The binder covered a stretch of β-strands, with adjoining loops and the edge of a helix, on a YbjN domain-containing protein from Erythrobacter. This surface mixed nonpolar side chains with polar and charged groups.

Target sequence: MNLTRKTVHTACIAIGTAAFLGASGATAQPMPIDTIDEAVLLSTVNEETVAPALAVVTGNQLVSVDADGNPMLIATATNGLRFEVRFRACEAISGESKRHCKGVFIVGVWDALPESDRAAFADLMTGFSRQNPAVNAGLTGDGSPYLVRYVIADFGTPQGNMVSEFANYIRSATEFQNAIGSLYTQ

Starting binder, a helical design of 70 residues: MEEVIEKLREVLEKAKKEGDIEMQEKIFDLISILQYGGKPFLPNKERKKRLARDIIEKYPEVKEYLEQFL

A model of the two together, with the target as the first chain:
Amino acid sequence: MNLTRKTVHTACIAIGTAAFLGASGATAQPMPIDTIDEAVLLSTVNEETVAPALAVVTGNQLVSVDADGNPMLIATATNGLRFEVRFRACEAISGESKRHCKGVFIVGVWDALPESDRAAFADLMTGFSRQNPAVNAGLTGDGSPYLVRYVIADFGTPQGNMVSEFANYIRSATEFQNAIGSLYTQ
Amino acid sequence: MEEVIEKLREVLEKAKKEGDIEMQEKIFDLISILQYGGKPFLPNKERKKRLARDIIEKYPEVKEYLEQFL
């Protein structure tokens, strides 16, 4: 994959004010990589600024809210993997509708395991963790496997870095899903 | 299948206008399952069935499109 190749973004086709909405979360396939400029610095991260990078590596996304009522994105990779993109270290800015955040918290959660499977899960995670040091795996209090990745953006981040962070998360989450899959076929 | 997904997108827009976040996520998840197979760990048939039932309850006009999943 050559992520450094760029093409000039063509101006929106004359579709009026809906062009941006028609190109995002409702499509069945990822947006072309040339819809973003990888070198452009995102001075802040939020559900608006990271959405173009997310759209390059997923088939669907939706603006939703997390348990605290804060905006987040949910997304589905083309292999069916569902995850959430949450934001941390956020500040409201006077005159702006979107918060300015300094962290991105990428989260996948799988269906709860019976308590009897916790030892088996722990055994599987030993090998997984050695091969996936940039993610954190565990169980929620009710036994739901989770996989998280935290992206530090205290000083912003290039758009290309967000593409890579989402793509790498999807790869690790696919491996995670494959590793724990045997626990659900009983 | 394209017709079912198009109808689901219509009710997703209704759920957005109504501010029903839980229903928006349910509709989004069913669309994703129909397009990509969803999470492979559980029988998608049972998850599709639960989502279809919940969506039909909220939006009875989709029943003829979703009842095949019940």

All structures and binding effects described here were computed, not measured.

At the start, the binder's second helix supplied most of the interface. Its Phe28 lay against target Asn60, Gln61, Leu62, Ile74 and Ala75, its Asp29 formed a salt bridge with target Arg82, and its Ser32 hydrogen-bonded to target Asn60 and Thr76. Every replacement below was made in the binder.

## Trial 1: Position 25

Changing glutamate 25 to isoleucine was predicted to boost binding and was carried forward. The glutamate, in the second helix, had hydrogen-bonded to target Ser64, paired with Arg82 and touched Ile74. Isoleucine kept only the Ile74 contact, suggesting that a nonpolar partner for that side chain was worth more than the polar interactions.

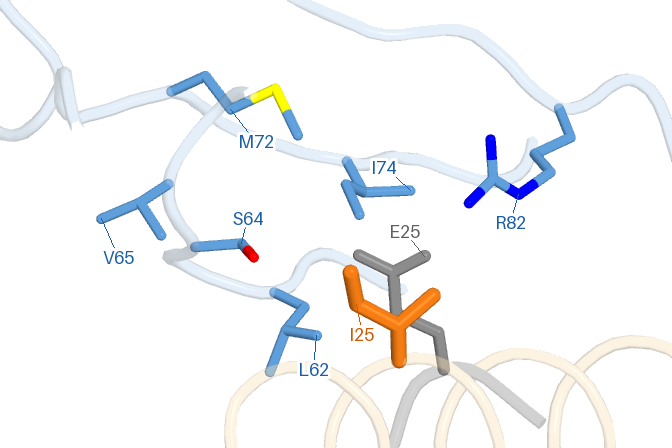
Glutamate 25 (gray) to isoleucine (orange), with target residues including Ser64, Ile74 and Arg82 in blue. In every panel, a dashed line is a polar contact in that particular model; the text follows the consensus of the predictions, so the two can differ.

## Trial 2: Position 45

The replacement of lysine 45 to glutamate left the ranking about level and was not kept. Neither side chain made lasting contact with the target from the third helix, which probably explains why reversing the charge mattered little.

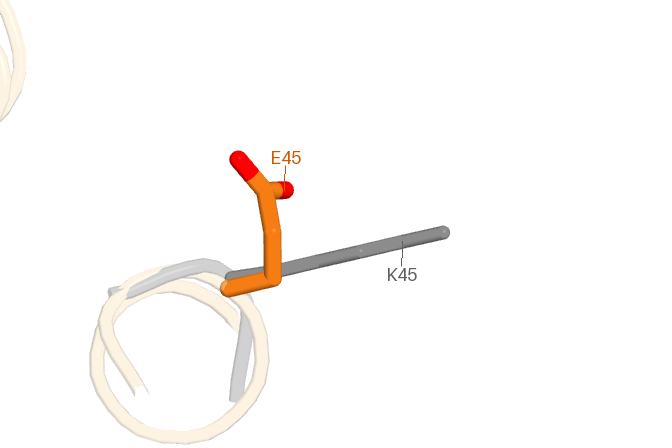
Lysine 45 to glutamate, with no target residue near enough to draw.

## Trial 3: Position 24

Changing glutamine 24 to aspartate ranked far lower than the best design so far. The glutamine, in the second helix, had only grazed target Leu62 and Val63, yet the variant could not be placed reliably. A charge beside nonpolar residues may be costly, but such faint contacts do not explain so large a loss.

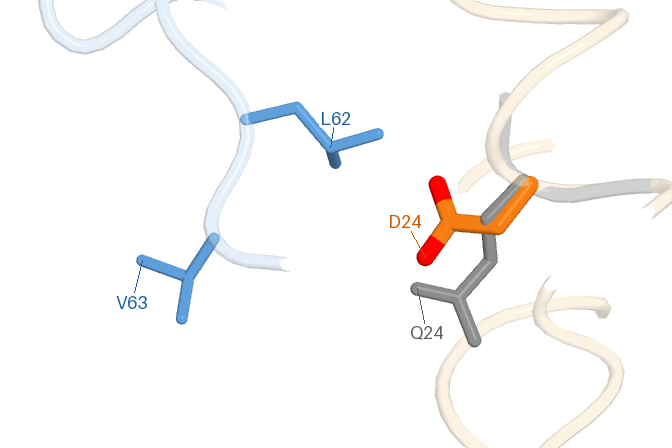
Glutamine 24 to aspartate, overlaid on the earlier pose beside target Leu62 and Val63.

## Trial 4: Position 25

Converting isoleucine 25 to phenylalanine was predicted to diminish binding sharply. The ring still met target Ile74 and also reached Leu62, Ser64 and Met72, while the binder's first helix lost contacts with target Gly25 and Ala26. Touching more residues need not mean fitting better, and the bulkier group may have shifted the binder.

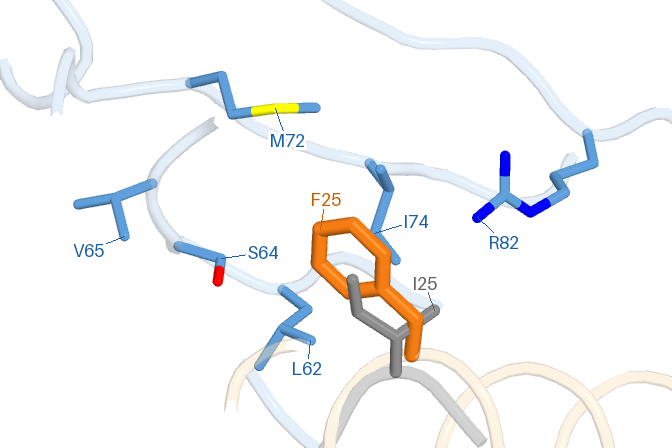
Isoleucine 25 to phenylalanine, near target Leu62, Ser64, Met72 and Ile74.

## Trial 5: Position 29

Lengthening aspartate 29 to glutamate was predicted to be very harmful. The salt bridge to target Arg82 survived, but binder Ser32 lost its hydrogen bond to target Asn60. With the charge unchanged, the extra methylene group may have disturbed the seating of the second helix.

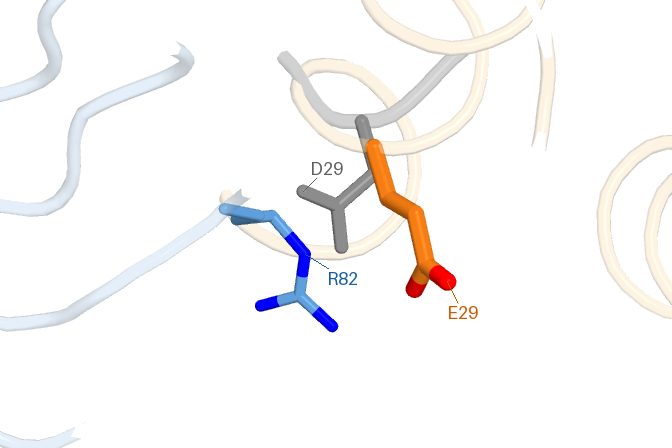
Aspartate 29 to glutamate, beside target Arg82.

## Trial 6: Position 35

With the change of glutamine 35 to tyrosine, the design ranked lower. From the second helix, tyrosine hydrogen-bonded to the backbone of target Ala26 and Thr27, but gave up glutamine's bond to Asn60. Extra contact with the target loop apparently did not compensate.

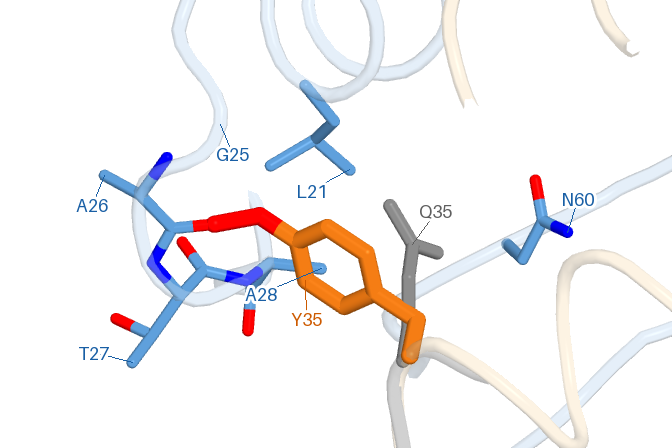
Glutamine 35 to tyrosine, near target Ala26, Thr27, Ala28 and Asn60.

## Trial 7: Position 6

Switching glutamate 6 to arginine was predicted to be harmless, but brought no gain and was set aside. Neither residue engaged the target steadily from the first helix. Binder Glu2 lost its contact with target Gly25, which suggests that this contact contributed little.

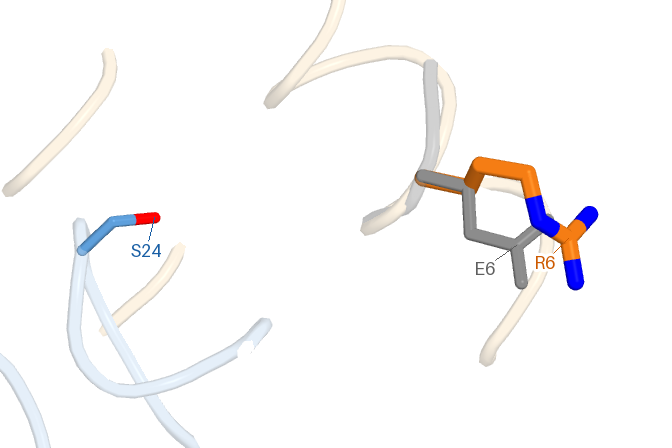
Glutamate 6 to arginine, near target Ser24.

## Trial 8: Positions 24, 28 and 47

Together, glutamine 24 to asparagine, phenylalanine 28 to tryptophan and arginine 47 to glutamine ranked far lower. No dependable binding arrangement emerged. Tryptophan may have been too large for the site around target Leu62 and Ile74, and glutamine could not preserve the third helix's salt bridge to target Asp111. The individual effects could not be separated.

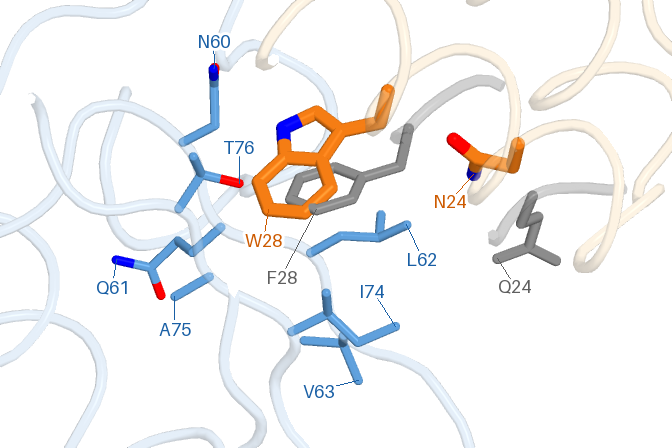
Phenylalanine 28 to tryptophan and glutamine 24 to asparagine, near target Asn60, Leu62, Val63 and Ile74.

## Trial 9: Position 40

Changing proline 40 to asparagine was predicted to be helpful and joined Ile25 in the best design so far. Proline, in the loop after the second helix, had rested on target Gln177. Asparagine instead hydrogen-bonded to the backbone of target Arg82 and Val109 and lay against Arg82 and Trp110. Neighboring binder Lys39 gained a backbone bond to target Gly80. Unlike proline, asparagine can donate hydrogen bonds and leaves the backbone freer, which probably let the loop settle against the strands.

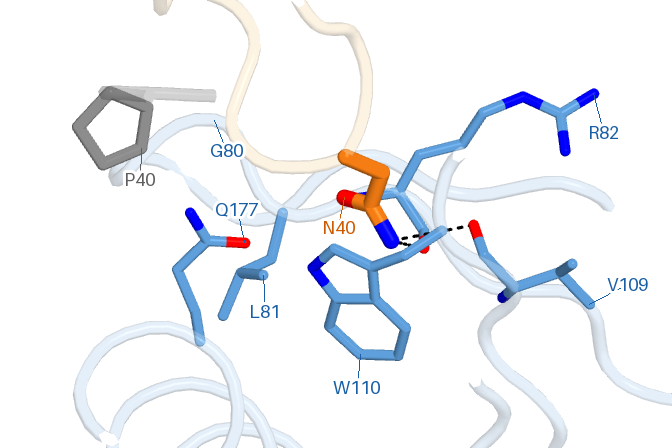
Proline 40 to asparagine, with the old binder overlaid on the new pose near target Arg82, Val109, Trp110 and Gln177.

## Trial 10: Positions 5, 28 and 29

The combination of isoleucine 5 to glutamine, phenylalanine 28 to leucine and aspartate 29 to glutamine was predicted to diminish binding greatly. The binder's placement became uncertain. Ile5, in its first helix, no longer had a stable target contact, so the likelier causes were losing the aromatic ring or the charge facing target Arg82.

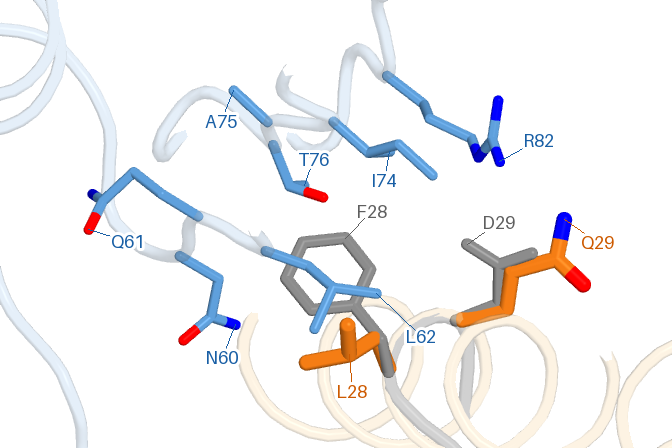
Phenylalanine 28 to leucine and aspartate 29 to glutamine, overlaid on the earlier pose near target Leu62, Ile74 and Arg82.

## Trial 11: Positions 39, 44 and 45

A design combining lysine 39 to methionine, asparagine 44 to proline and lysine 45 to glutamate ranked higher, and all three were kept. Like lysine, methionine touched target Asn79, Gly80, Leu81 and Gln177, while binder positions 44 and 45 stayed off the interface, so the contacts do not explain the gain. An uncharged residue may have suited the loop site, or proline may have steadied the start of the third helix. Glu45 alone had been neutral in an earlier design.

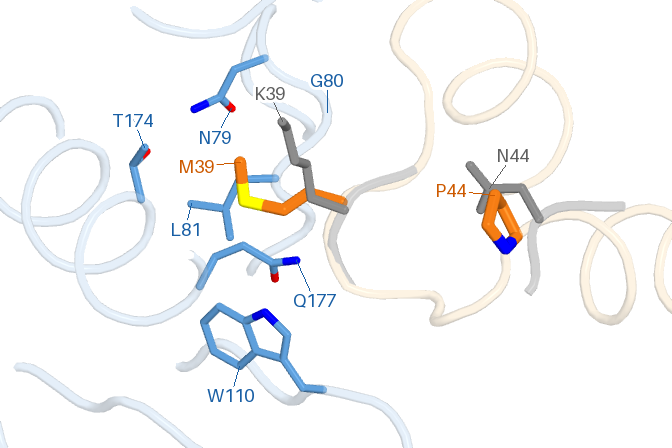
Lysine 39 to methionine and asparagine 44 to proline, with target Asn79, Gly80, Leu81 and Gln177.

## Trial 12: Position 40

Returning asparagine 40 to proline was predicted to be very harmful. The position lost its hydrogen bonds to the backbone of target Arg82, Val109 and Asp111. Binder Met39 and Leu42 also lost backbone bonds, to target Gly80 and Asp111 respectively, supporting the inference that asparagine organized the whole loop.

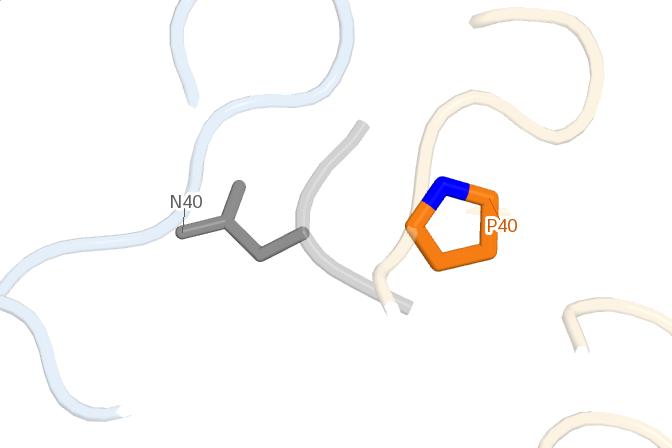
Asparagine 40 to proline, with the old binder overlaid on the new pose and no target residue in drawing range.

## Trial 13: Position 32

Enlarging serine 32 to tyrosine gave a design that ranked lower. Serine's hydrogen bonds to target Asn60 and Thr76 gave way to bonds with the backbone of Gly80 and Arg82, and binder Asp29 no longer packed against target Arg82. A short hydroxyl side chain seemed the better fit between helix and strands.

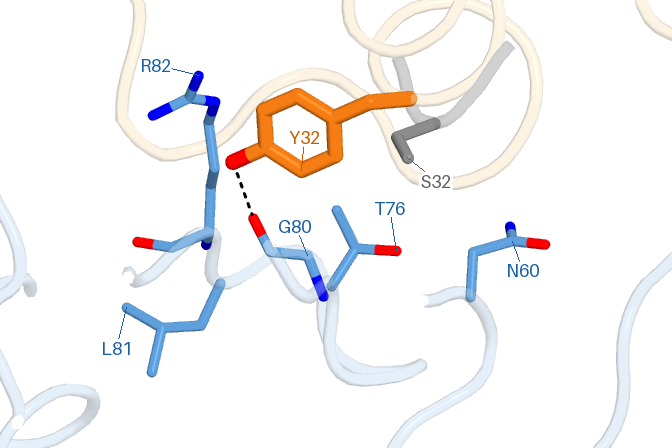
Serine 32 to tyrosine, among target Asn60, Thr76, Gly80, Leu81 and Arg82.

## Trial 14: Positions 21, 28 and 42

Changing isoleucine 21 to valine, phenylalanine 28 to histidine and leucine 42 to glutamate was predicted to diminish binding severely. The variant had no trustworthy pose. The original residues had rested on target Val65, the Leu62 and Ile74 patch, and Tyr184, respectively. Each replacement reduced nonpolar surface, so any could have contributed.

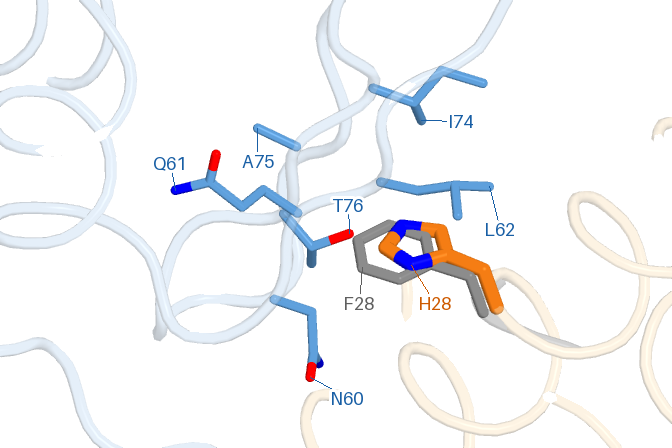
Phenylalanine 28 to histidine, near target Asn60, Leu62 and Ile74.

## Trial 15: Positions 16, 28 and 36

With lysine 16 to isoleucine, phenylalanine 28 to leucine and tyrosine 36 to arginine, the design ranked far lower. Its position on the target was unresolved. Lys16, in the binder's first helix, had merely brushed target Leu62, whereas binder Tyr36 had covered target Gly59, Thr76 and Thr78 and bonded to the backbone of Ala28. Removing both aromatic rings was a plausible cause, though neither change was isolated.

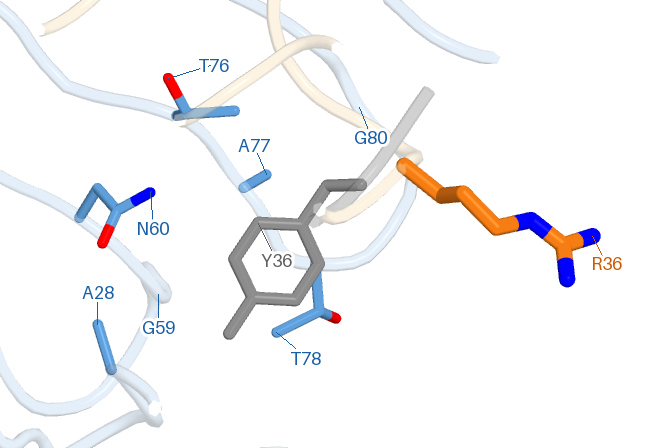
Tyrosine 36 to arginine, overlaid on the earlier pose near target Ala28, Gly59, Thr76 and Thr78.

## Trial 16: Position 42

Changing leucine 42 to isoleucine was predicted to be harmless, with no advantage, and leucine stayed. Both loop residues leaned on target Tyr184 and bonded through their backbone to Asp111, so the branching of the side chain seemed unimportant.

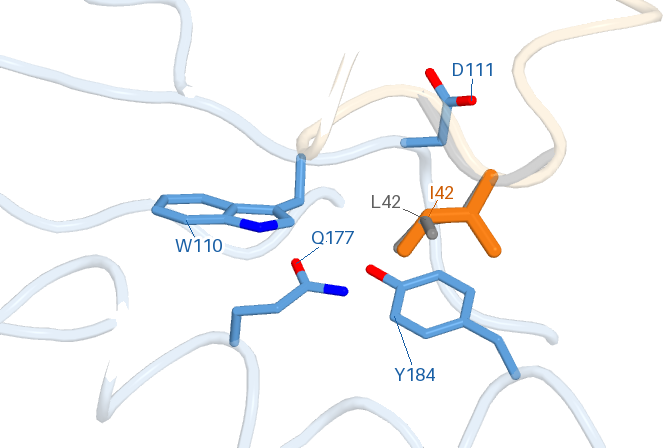
Leucine 42 to isoleucine, near target Trp110, Asp111, Gln177 and Tyr184.

## Trial 17: Positions 36, 39 and 41

The replacements tyrosine 36 to glycine, methionine 39 to lysine and phenylalanine 41 to valine together ranked far lower. Glycine lost tyrosine's contacts, lysine held only target Gly80, and valine gave up phenylalanine's packing against target Arg82. Binder Ser32 also lost its bond to target Asn60. The decline probably reflected this general thinning of the interface.

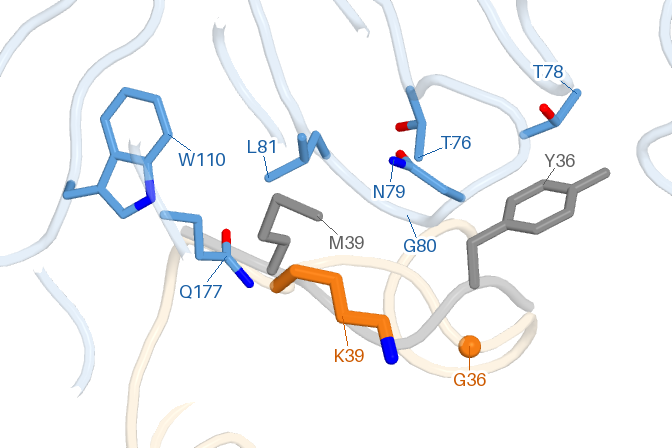
Methionine 39 to lysine and tyrosine 36 to glycine, near target Thr76, Thr78, Gly80 and Gln177.

## What the predictions favored

The best design overall came from trial 11 and ranked far higher than the start. It carried Ile25, Met39, Asn40, Pro44 and Glu45.

Final sequence: MEEVIEKLREVLEKAKKEGDIEMQIKIFDLISILQYGGMNFLPPEERKKRLARDIIEKYPEVKEYLEQFL

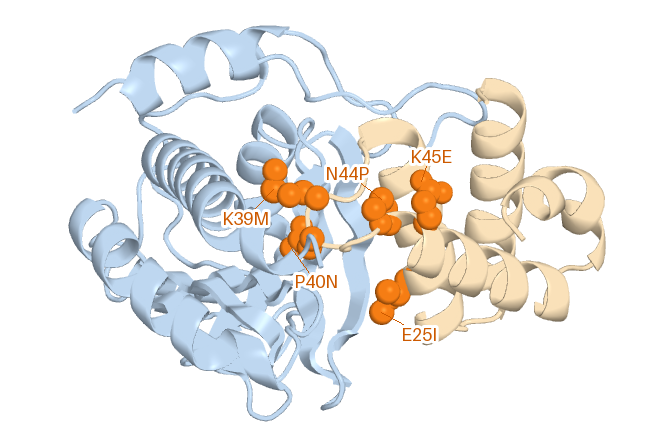
The final complex, with the target pale blue, the binder pale orange and the changed side chains as orange spheres.

Along the binder's second helix, the predictions favored a moderately sized nonpolar residue at position 25 against target Ile74, a short acid at 29 facing target Arg82, and serine at 32 and glutamine at 35 to hydrogen-bond with target Asn60. Binder Phe28 and Tyr36 appeared to be aromatic anchors, although they were only ever replaced alongside other residues.

In the following loop, the predictions favored asparagine at 40 to bond with the target backbone. Nonpolar residues flanked it at 39, 41 and 42, with less direct evidence for each, and leucine or isoleucine served equally at 42. Charge reversals away from the interface, at 6 and 45, were tolerated. The choices predicted to be harmful were proline at 40, aspartate at 24, glutamate at 29, and the bulky rings tried at 25, 32 and 35, even where they reached new target residues.